Biochemist: The target is a cyclophilin TM1367-like domain-containing protein from Spirochaeta thermophila, possibly just one domain of it: MKVRLVIDEEVFEAELFDTPLGRAIAALLPVEGRGAFWGSEIYFPIALRRSLERPQELVQPGDLAYWPGGPSFCIFWGPTPISGPGEIRPASEVEVFGRITSDLAGFDRVKRPVVRVERVE

The starting design is a 93-residue minibinder: MFFEEITEEDKEYIRKEVEELKKDIEKFEEEFGEEHPEKVEKFKKLAEEYGEILEKAFAEDDAEEVAMAFSPFQLLVIYFKKVFRRLERERQQ

Co-folded model of the target and the binder:
Amino acid sequence: MKVRLVIDEEVFEAELFDTPLGRAIAALLPVEGRGAFWGSEIYFPIALRRSLERPQELVQPGDLAYWPGGPSFCIFWGPTPISGPGEIRPASEVEVFGRITSDLAGFDRVKRPVVRVERVE
Amino acid sequence: MFFEEITEEDKEYIRKEVEELKKDIEKFEEEFGEEHPEKVEKFKKLAEEYGEILEKAFAEDDAEEVAMAFSPFQLLVIYFKKVFRRLERERQQ
């Protein structure tokens, strides 16, 4: 499923994976929120309570992930404060449900952690 | 949008949380400081940085900045506790 992320004044294109989690996230769209930065991550709360089926301790640049502890929609484009060299490490396990498909350079211009996610149909 | 002021009770709650983490890092250092000096250094540095950011936000009565700093501080606490528990478990095996 194609989605659009509007973050601050920047627009990113992304894909949600065809997984149970990806479909659960898609069913919530549109979502929006004011979140927080944690290094090169933005996360904001979402109204979804699920356990993880495919937990991961590490993610890749552009990954969209679900963190049940918030619960949060998490957006990664680089390292977090606890990341080691060459890795992107969330605070605890997440499950990746999508990925940004457009250029990540726009994150250099993002100043406020205000996010809106909507379907592109 | 109105930004609500943070109360002195809110500030004291958050200060207590920061102090609790710093105390827990001291316990971690006592148990694992020789084996993992780099982890101790990282946790101390991060706890100090978030404490300083929060105190600046308190002094400016910037409730939004408090929220934006306290949320990721709680992520640090989560990660720290996971590491501490993991290492204690491994030592007992």
């Amino acid at each position: 499923m194609k989605v659009r992320l509007v973050i601050d004044e920047e627009v990113f294109e992304a894909e949600l994976f065809d997984t149970p989690l990806g479909r659960a996230i898609a069913a919530l769209l549109p979502v929006e929120g004011r979140g927080a930065f944690w290094g090169s991550e933005i996360y904001f709360p979402i109204a979804l309570r699920r356990s993880l089926e495919r937990p991961q301790e590490l993610v890749q640049p552009g990954d969209l992930a679900y963190w049940p502890g918030g619960p949060s929609f998490c957006i990664f484009w680089g390292p977090t404060p606890i990341s080691g060299p060459g890795e992107i490490r969330p605070a605890s396990e997440v499950e990746v449900f999508g990925r940004i498909t457009s250029d990540l350079a726009g994150f250099d211009r993002v100043k406020r952690p205000v996010v809106r996610v909507e379907r592109v149909e | 949008m109105f930004f609500e002021e943070i109360t002195e009770e809110d500030k004291e709650y958050i200060r207590k949380e920061v102090e609790e983490l710093k105390k827990d890092i001291e316990k971690f250092e006592e148990e694992f400081g020789e084996e993992h000096p780099e982890k101790v250094e990282k946790f101390k540095k991060l706890a100090e940085e978030y404490g300083e950011i929060l105190e600046k936000a308190f002094a400016e009565d910037d409730a939004e900045e408090v929220a934006m700093a306290f949320s990721p501080f709680q992520l640090l606490v989560i990660y720290f506790k996971k590491v501490f528990r993991r290492l204690e478990r491994e030592r007992q095996q």

Where do they meet?

Structural biologist: The target offers Arg34, Ala36, Phe37, Trp38, Tyr43 and Trp67 on strands, and loop residues including Glu57, Pro81 to Gly84, Arg89, Ala91 and Pro113. The binder faces them with helices 2 and 3. Every structure and binding outcome here comes from computation, not experiment. Each mutant is compared with the incumbent, the best design so far.

Biochemist: In binder helix 3, Ser71 hydrogen-bonds to target Tyr43. What does Ser71Asp do?

Structural biologist: Predicted binding is about the same, so the starting design stays. Aspartate keeps the hydrogen bond and also rests against Tyr43, apparently an adequate substitute.

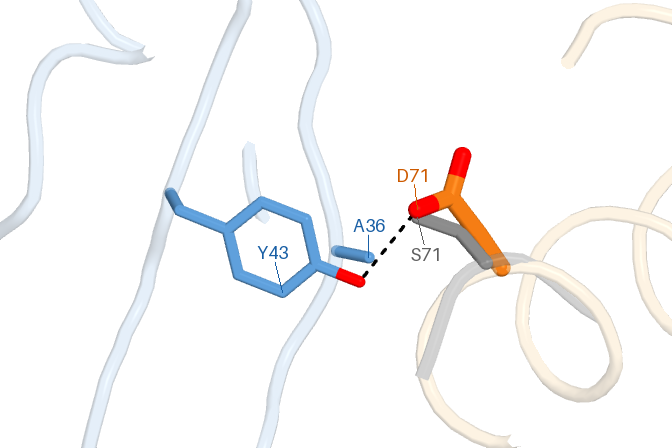
Ser71Asp near target Ala36 and Tyr43, with the old side chain gray, the new one orange and target residues blue. These views use one predicted model apiece and draw its polar contacts as dashes; the description keeps to bonds found in a majority of the models.

Biochemist: Lys82, on the same helix, only grazes target Glu57, Ser92 and Glu93. What about Lys82Asp?

Structural biologist: That mutant is predicted to bind worse. Asp82 makes no lasting contact, and binder Tyr79 loses target Ala91. A negative charge probably sits poorly near those glutamates.

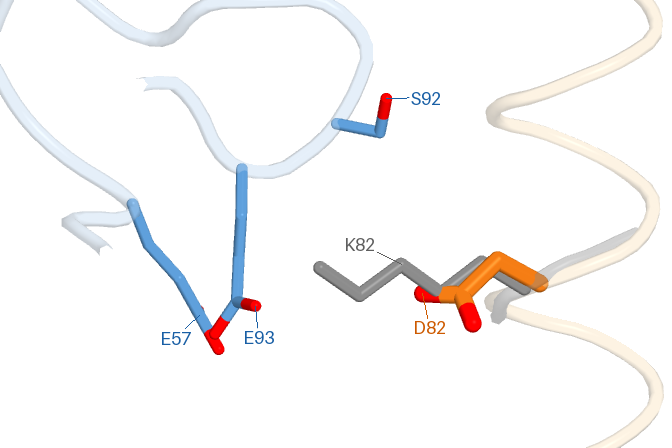
Lys82Asp with target Glu57, Ser92 and Glu93.

Biochemist: Back at Ser71 and its bond to target Tyr43, how does Ser71Asn fare?

Structural biologist: It is expected to be a weaker binder. Asparagine lies against Tyr43, and the hydrogen bond now involves backbone. Since the similarly sized aspartate is tolerated, bonding geometry may matter more than bulk.

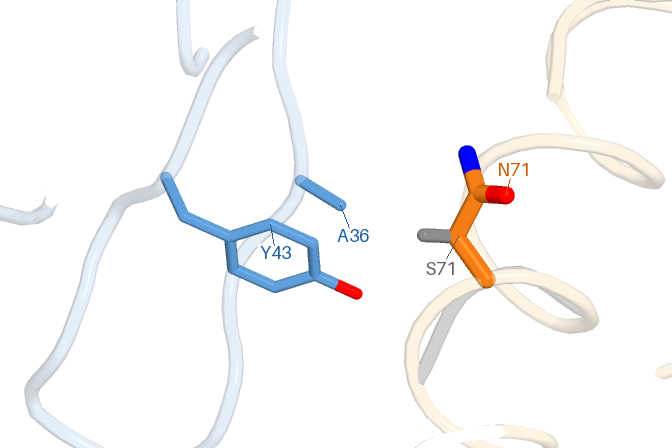
Ser71Asn beside target Ala36 and Tyr43.

Biochemist: Glu64 in helix 3 forms a salt bridge with target Arg34. What happens with Glu64Pro?

Structural biologist: The edit is predicted to destabilize the complex greatly. Proline has no stable contact with the target, though binder Ser71 now leans on Tyr43. Besides removing the charge, proline lacks a backbone amide hydrogen and may distort the helix.

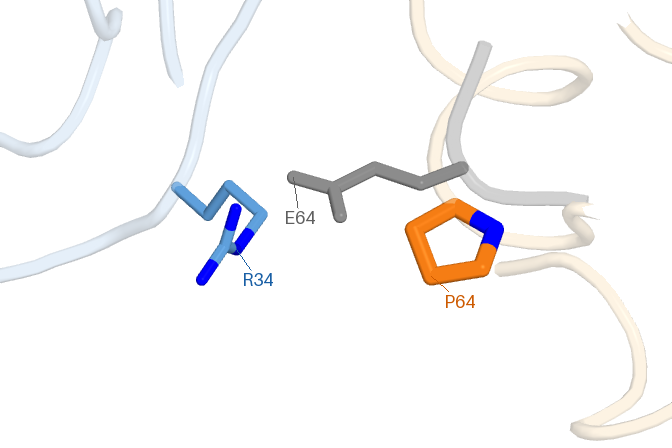
Glu64Pro and target Arg34.

Biochemist: And Glu64Asp, shortening the acid in that salt bridge?

Structural biologist: Predicted binding hardly changes, although aspartate only brushes Arg34. The full salt bridge therefore seems dispensable, and proline's cost may come from backbone strain or from losing the negative charge altogether.

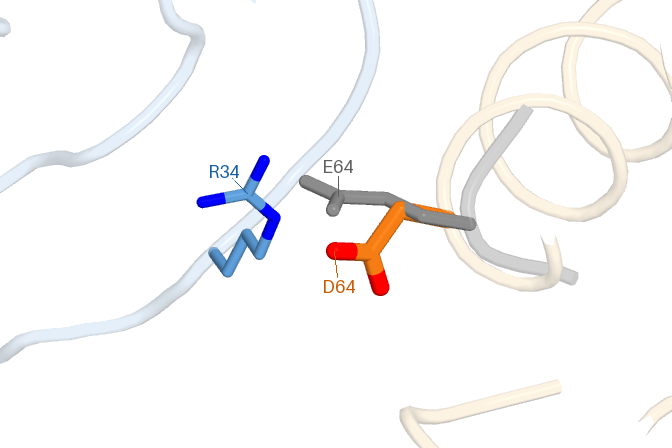
Glu64Asp and target Arg34.

Biochemist: Pro72, within helix 3, rests on target Trp38. What does Pro72Gly give?

Structural biologist: It is predicted to bind better and becomes the incumbent. Gly72 makes a backbone hydrogen bond to Trp38, and binder Met68 gains contact with target Ala36. Glycine usually costs helix stability, but here removing the ring plausibly lets the backbone approach the tryptophan.

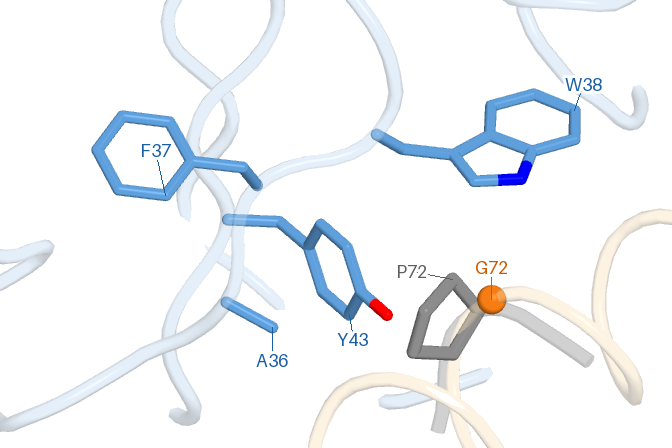
Pro72Gly among target Ala36, Phe37, Trp38 and Tyr43.

Biochemist: With Gly72 in place, take Ile78Val. That helix 3 isoleucine touches target Trp67.

Structural biologist: The prediction is essentially level, so Ile78 stays. Valine still meets Trp67 and also touches Ala91, suggesting that a slightly smaller branched side chain serves equally well.

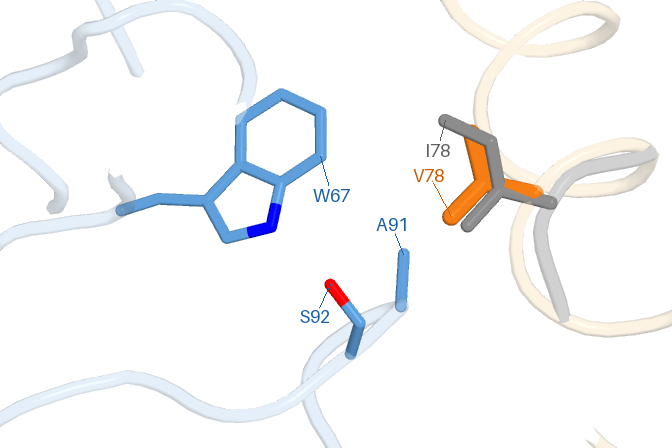
Ile78Val with target Trp67, Ala91 and Ser92.

Biochemist: Leu75, a turn earlier, nestles among target Trp38, Tyr43, Trp67 and Ala91. What about Leu75Ala?

Structural biologist: That is expected to be a much weaker binder. Alanine reaches only Trp38. Binder Glu64 gains packing against Arg34, and Ser71 a backbone hydrogen bond to Tyr43, but these do not compensate. Leucine probably fills an aromatic pocket that a methyl group leaves largely empty.

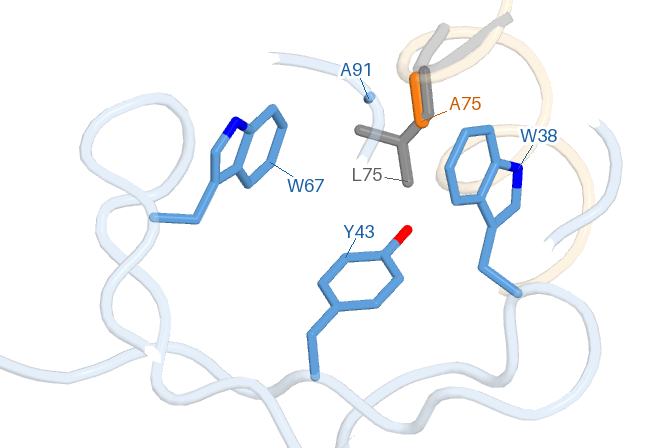
Leu75Ala amid target Trp38, Tyr43, Trp67 and Ala91.

Biochemist: In the incumbent, Tyr50 of helix 2 hydrogen-bonds to target Trp38. How does Tyr50Phe compare?

Structural biologist: It is predicted to bind far worse. Phe50 has no persistent target contact, and the incumbent's salt bridge between binder Lys82 and target Glu57 goes too. Only a hydroxyl is removed, so its bond likely helps set the binder's position.

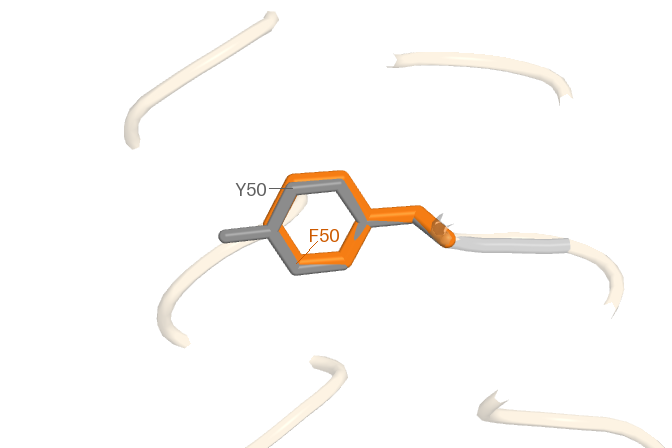
Tyr50Phe, with the old binder laid onto the new pose and no target residue close enough to draw.

Biochemist: Met68 in helix 3 lies against target Ala36 and Pro113. What comes of Met68Tyr?

Structural biologist: The edit is predicted to destabilize the complex. Tyrosine keeps both contacts and adds a hydrogen bond to target Arg34, so the contacts don't explain the loss. A rigid ring may simply fit awkwardly.

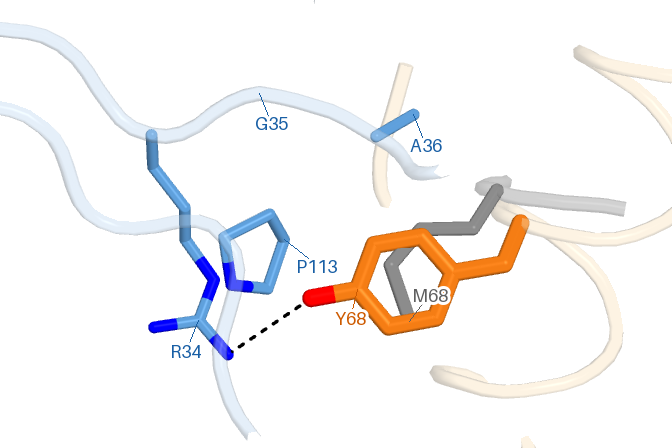
Met68Tyr near target Arg34, Gly35, Ala36 and Pro113.

Biochemist: Lys16 in helix 1 has no regular contact with the target. Does Lys16Glu matter?

Structural biologist: Predicted binding stays much the same, and Lys16 is kept. Glutamate makes no contact either, so the charge reversal is presumably too remote to count.

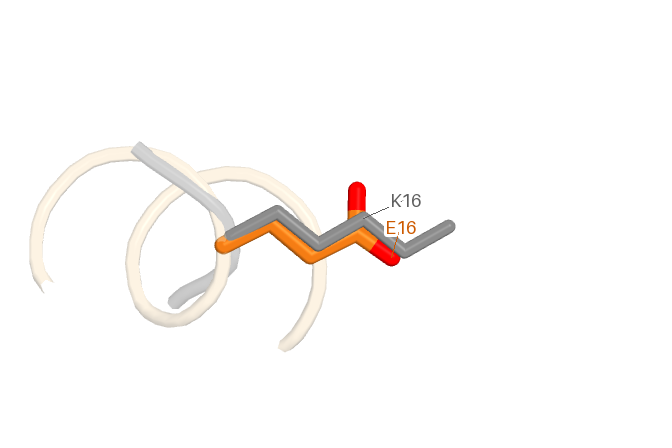
Lys16Glu, with no target residue near enough to draw.

Biochemist: Return to Met68, against target Ala36 and Pro113. What about Met68Gln?

Structural biologist: This edit is predicted to stabilize the complex, and the incumbent now carries Pro72Gly/Met68Gln. Glutamine keeps Ala36 and trades Pro113 for Phe37. A slender, flexible side chain with a polar tip may suit this strand surface better than methionine or bulky tyrosine.

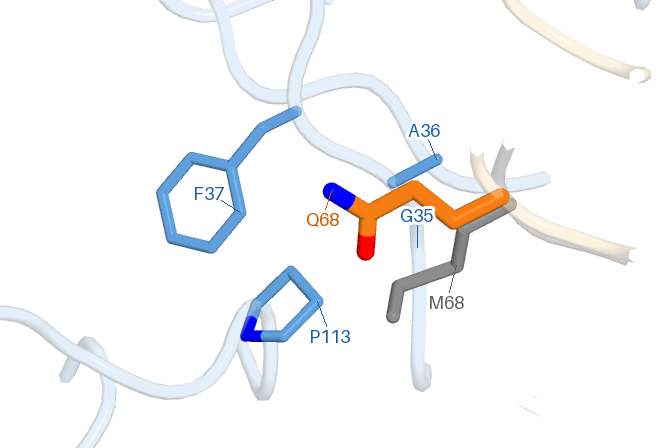
Met68Gln near target Gly35, Ala36, Phe37 and Pro113.

Biochemist: Gly72 still bonds through its backbone to target Trp38. With Gln68 present, what does the reversion Gly72Pro do?

Structural biologist: It is expected to be a weaker binder. Proline touches Trp38 but loses the hydrogen bond. Gln68 gains a bond to the backbone of target Gly35 and leaves Phe37. Binder Lys42 loses its bond to the target Ile82 backbone, and binder Arg86 its salt bridge to Glu57. The ring seems to shift the wider interface, and glycine is favored with either Met68 or Gln68.

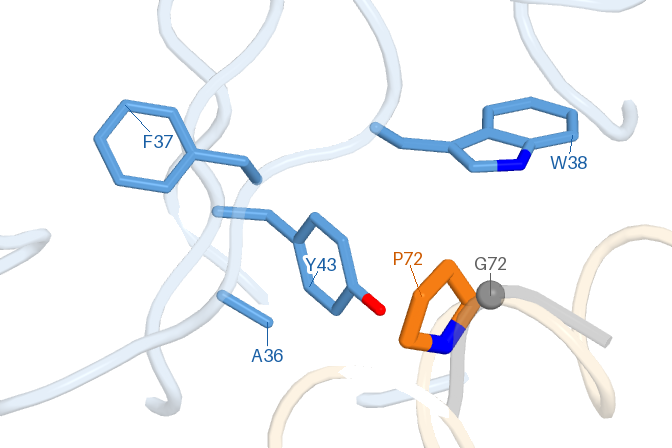
Gly72Pro among target Ala36, Phe37, Trp38 and Tyr43.

Biochemist: Tyr79 in helix 3 sits against target Ile82, Arg89 and Ala91. How does Tyr79Met fare?

Structural biologist: It is predicted to bind much worse. The mutant cannot be placed reliably on the target, so its contacts are unknown. The broad aromatic ring probably supports these loop residues in a way methionine cannot.

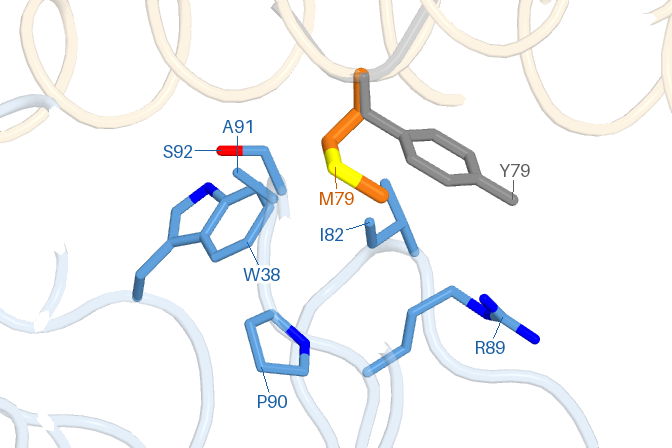
Tyr79Met laid onto the earlier design's pose, with target Trp38, Ile82, Arg89, Pro90, Ala91 and Ser92.

Biochemist: Its neighbor Ile78 contacts target Trp67. What about Ile78Phe?

Structural biologist: Weaker binding is expected. Phenylalanine touches Trp67 and Ser92, but binder Tyr79 loses Ala91 and Lys82 loses its salt bridge to Glu57. Given that valine is tolerated, the larger ring likely nudges this part of the helix out of place.

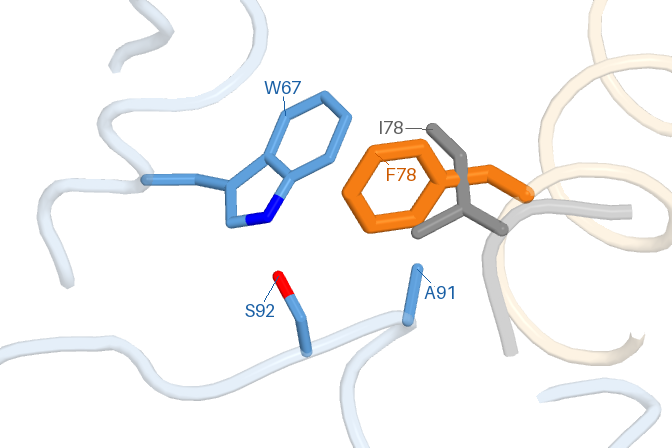
Ile78Phe with target Trp67, Ala91 and Ser92.

Biochemist: Phe58 in helix 2 doesn't engage the target. What does Phe58Ile do?

Structural biologist: It makes little difference to predicted binding, and the incumbent stands. Isoleucine also stays clear of the target. Binder Gln68 loses target Phe37, which suggests that this contact alone is not decisive.

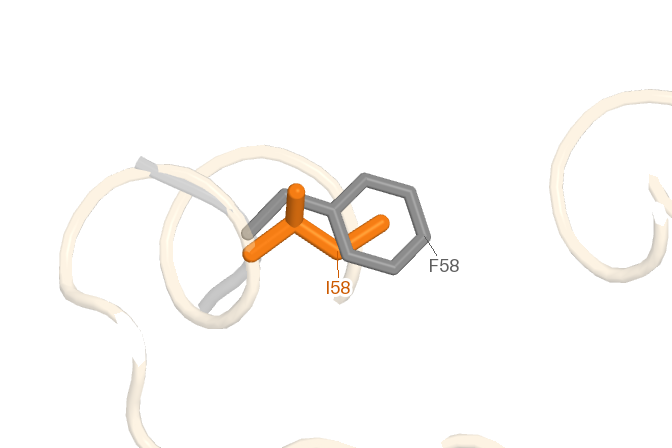
Phe58Ile, with no target residue close enough to show.

Biochemist: Lys45, also in helix 2, has no sustained target contact. And Lys45Met?

Structural biologist: The two are predicted to bind about equally, so Lys45 remains. Methionine finds no partner, and binder Lys42 loses its bond to the target Ile82 backbone, apparently at little cost.

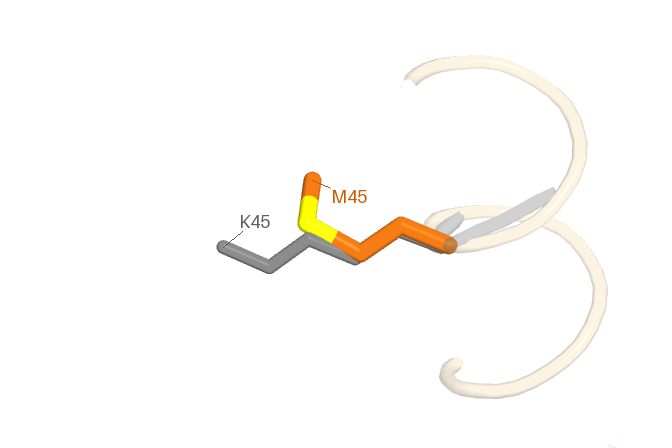
Lys45Met, with no target residue within drawing range.

Biochemist: Which design comes out best overall?

Structural biologist: Pro72Gly/Met68Gln, which is predicted to bind far better than the start and has a confidently modelled interface: MFFEEITEEDKEYIRKEVEELKKDIEKFEEEFGEEHPEKVEKFKKLAEEYGEILEKAFAEDDAEEVAQAFSGFQLLVIYFKKVFRRLERERQQ

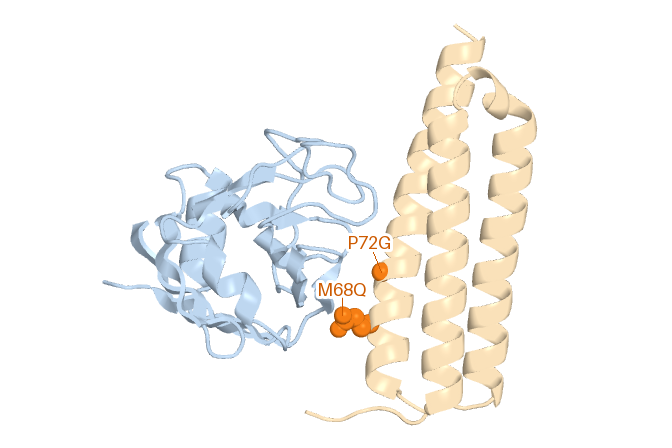
The whole final complex, target pale blue and binder pale orange, with the side chains that differ from the start as orange spheres.

Biochemist: So what does this target want from a binder?

Structural biologist: The predictions favor leucine at binder position 75, filling the pocket of target Trp38, Tyr43, Trp67 and Ala91, and tyrosine at 79, against target Ile82, Arg89 and Ala91. Target Trp38 is best served by hydrogen bonds from the Tyr50 hydroxyl and the Gly72 backbone. Around that center, they favor glutamine at 68, serine or aspartate at 71, isoleucine or valine at 78, and an acid at 64 near target Arg34. Binder Lys82 and Arg86 pair with target Glu57, while Lys42 and Leu46 meet the target loop from Pro81 to Ser83, though of these only Lys82 is tested by an edit.

The predictions argue against proline at 64 or 72, the larger rings tried at 68 and 78, asparagine at 71 and aspartate at 82. Alanine at 75, methionine at 79 and phenylalanine at 50 are especially costly. An added contact does not guarantee better predicted binding, and the edits away from the interface leave it about unchanged.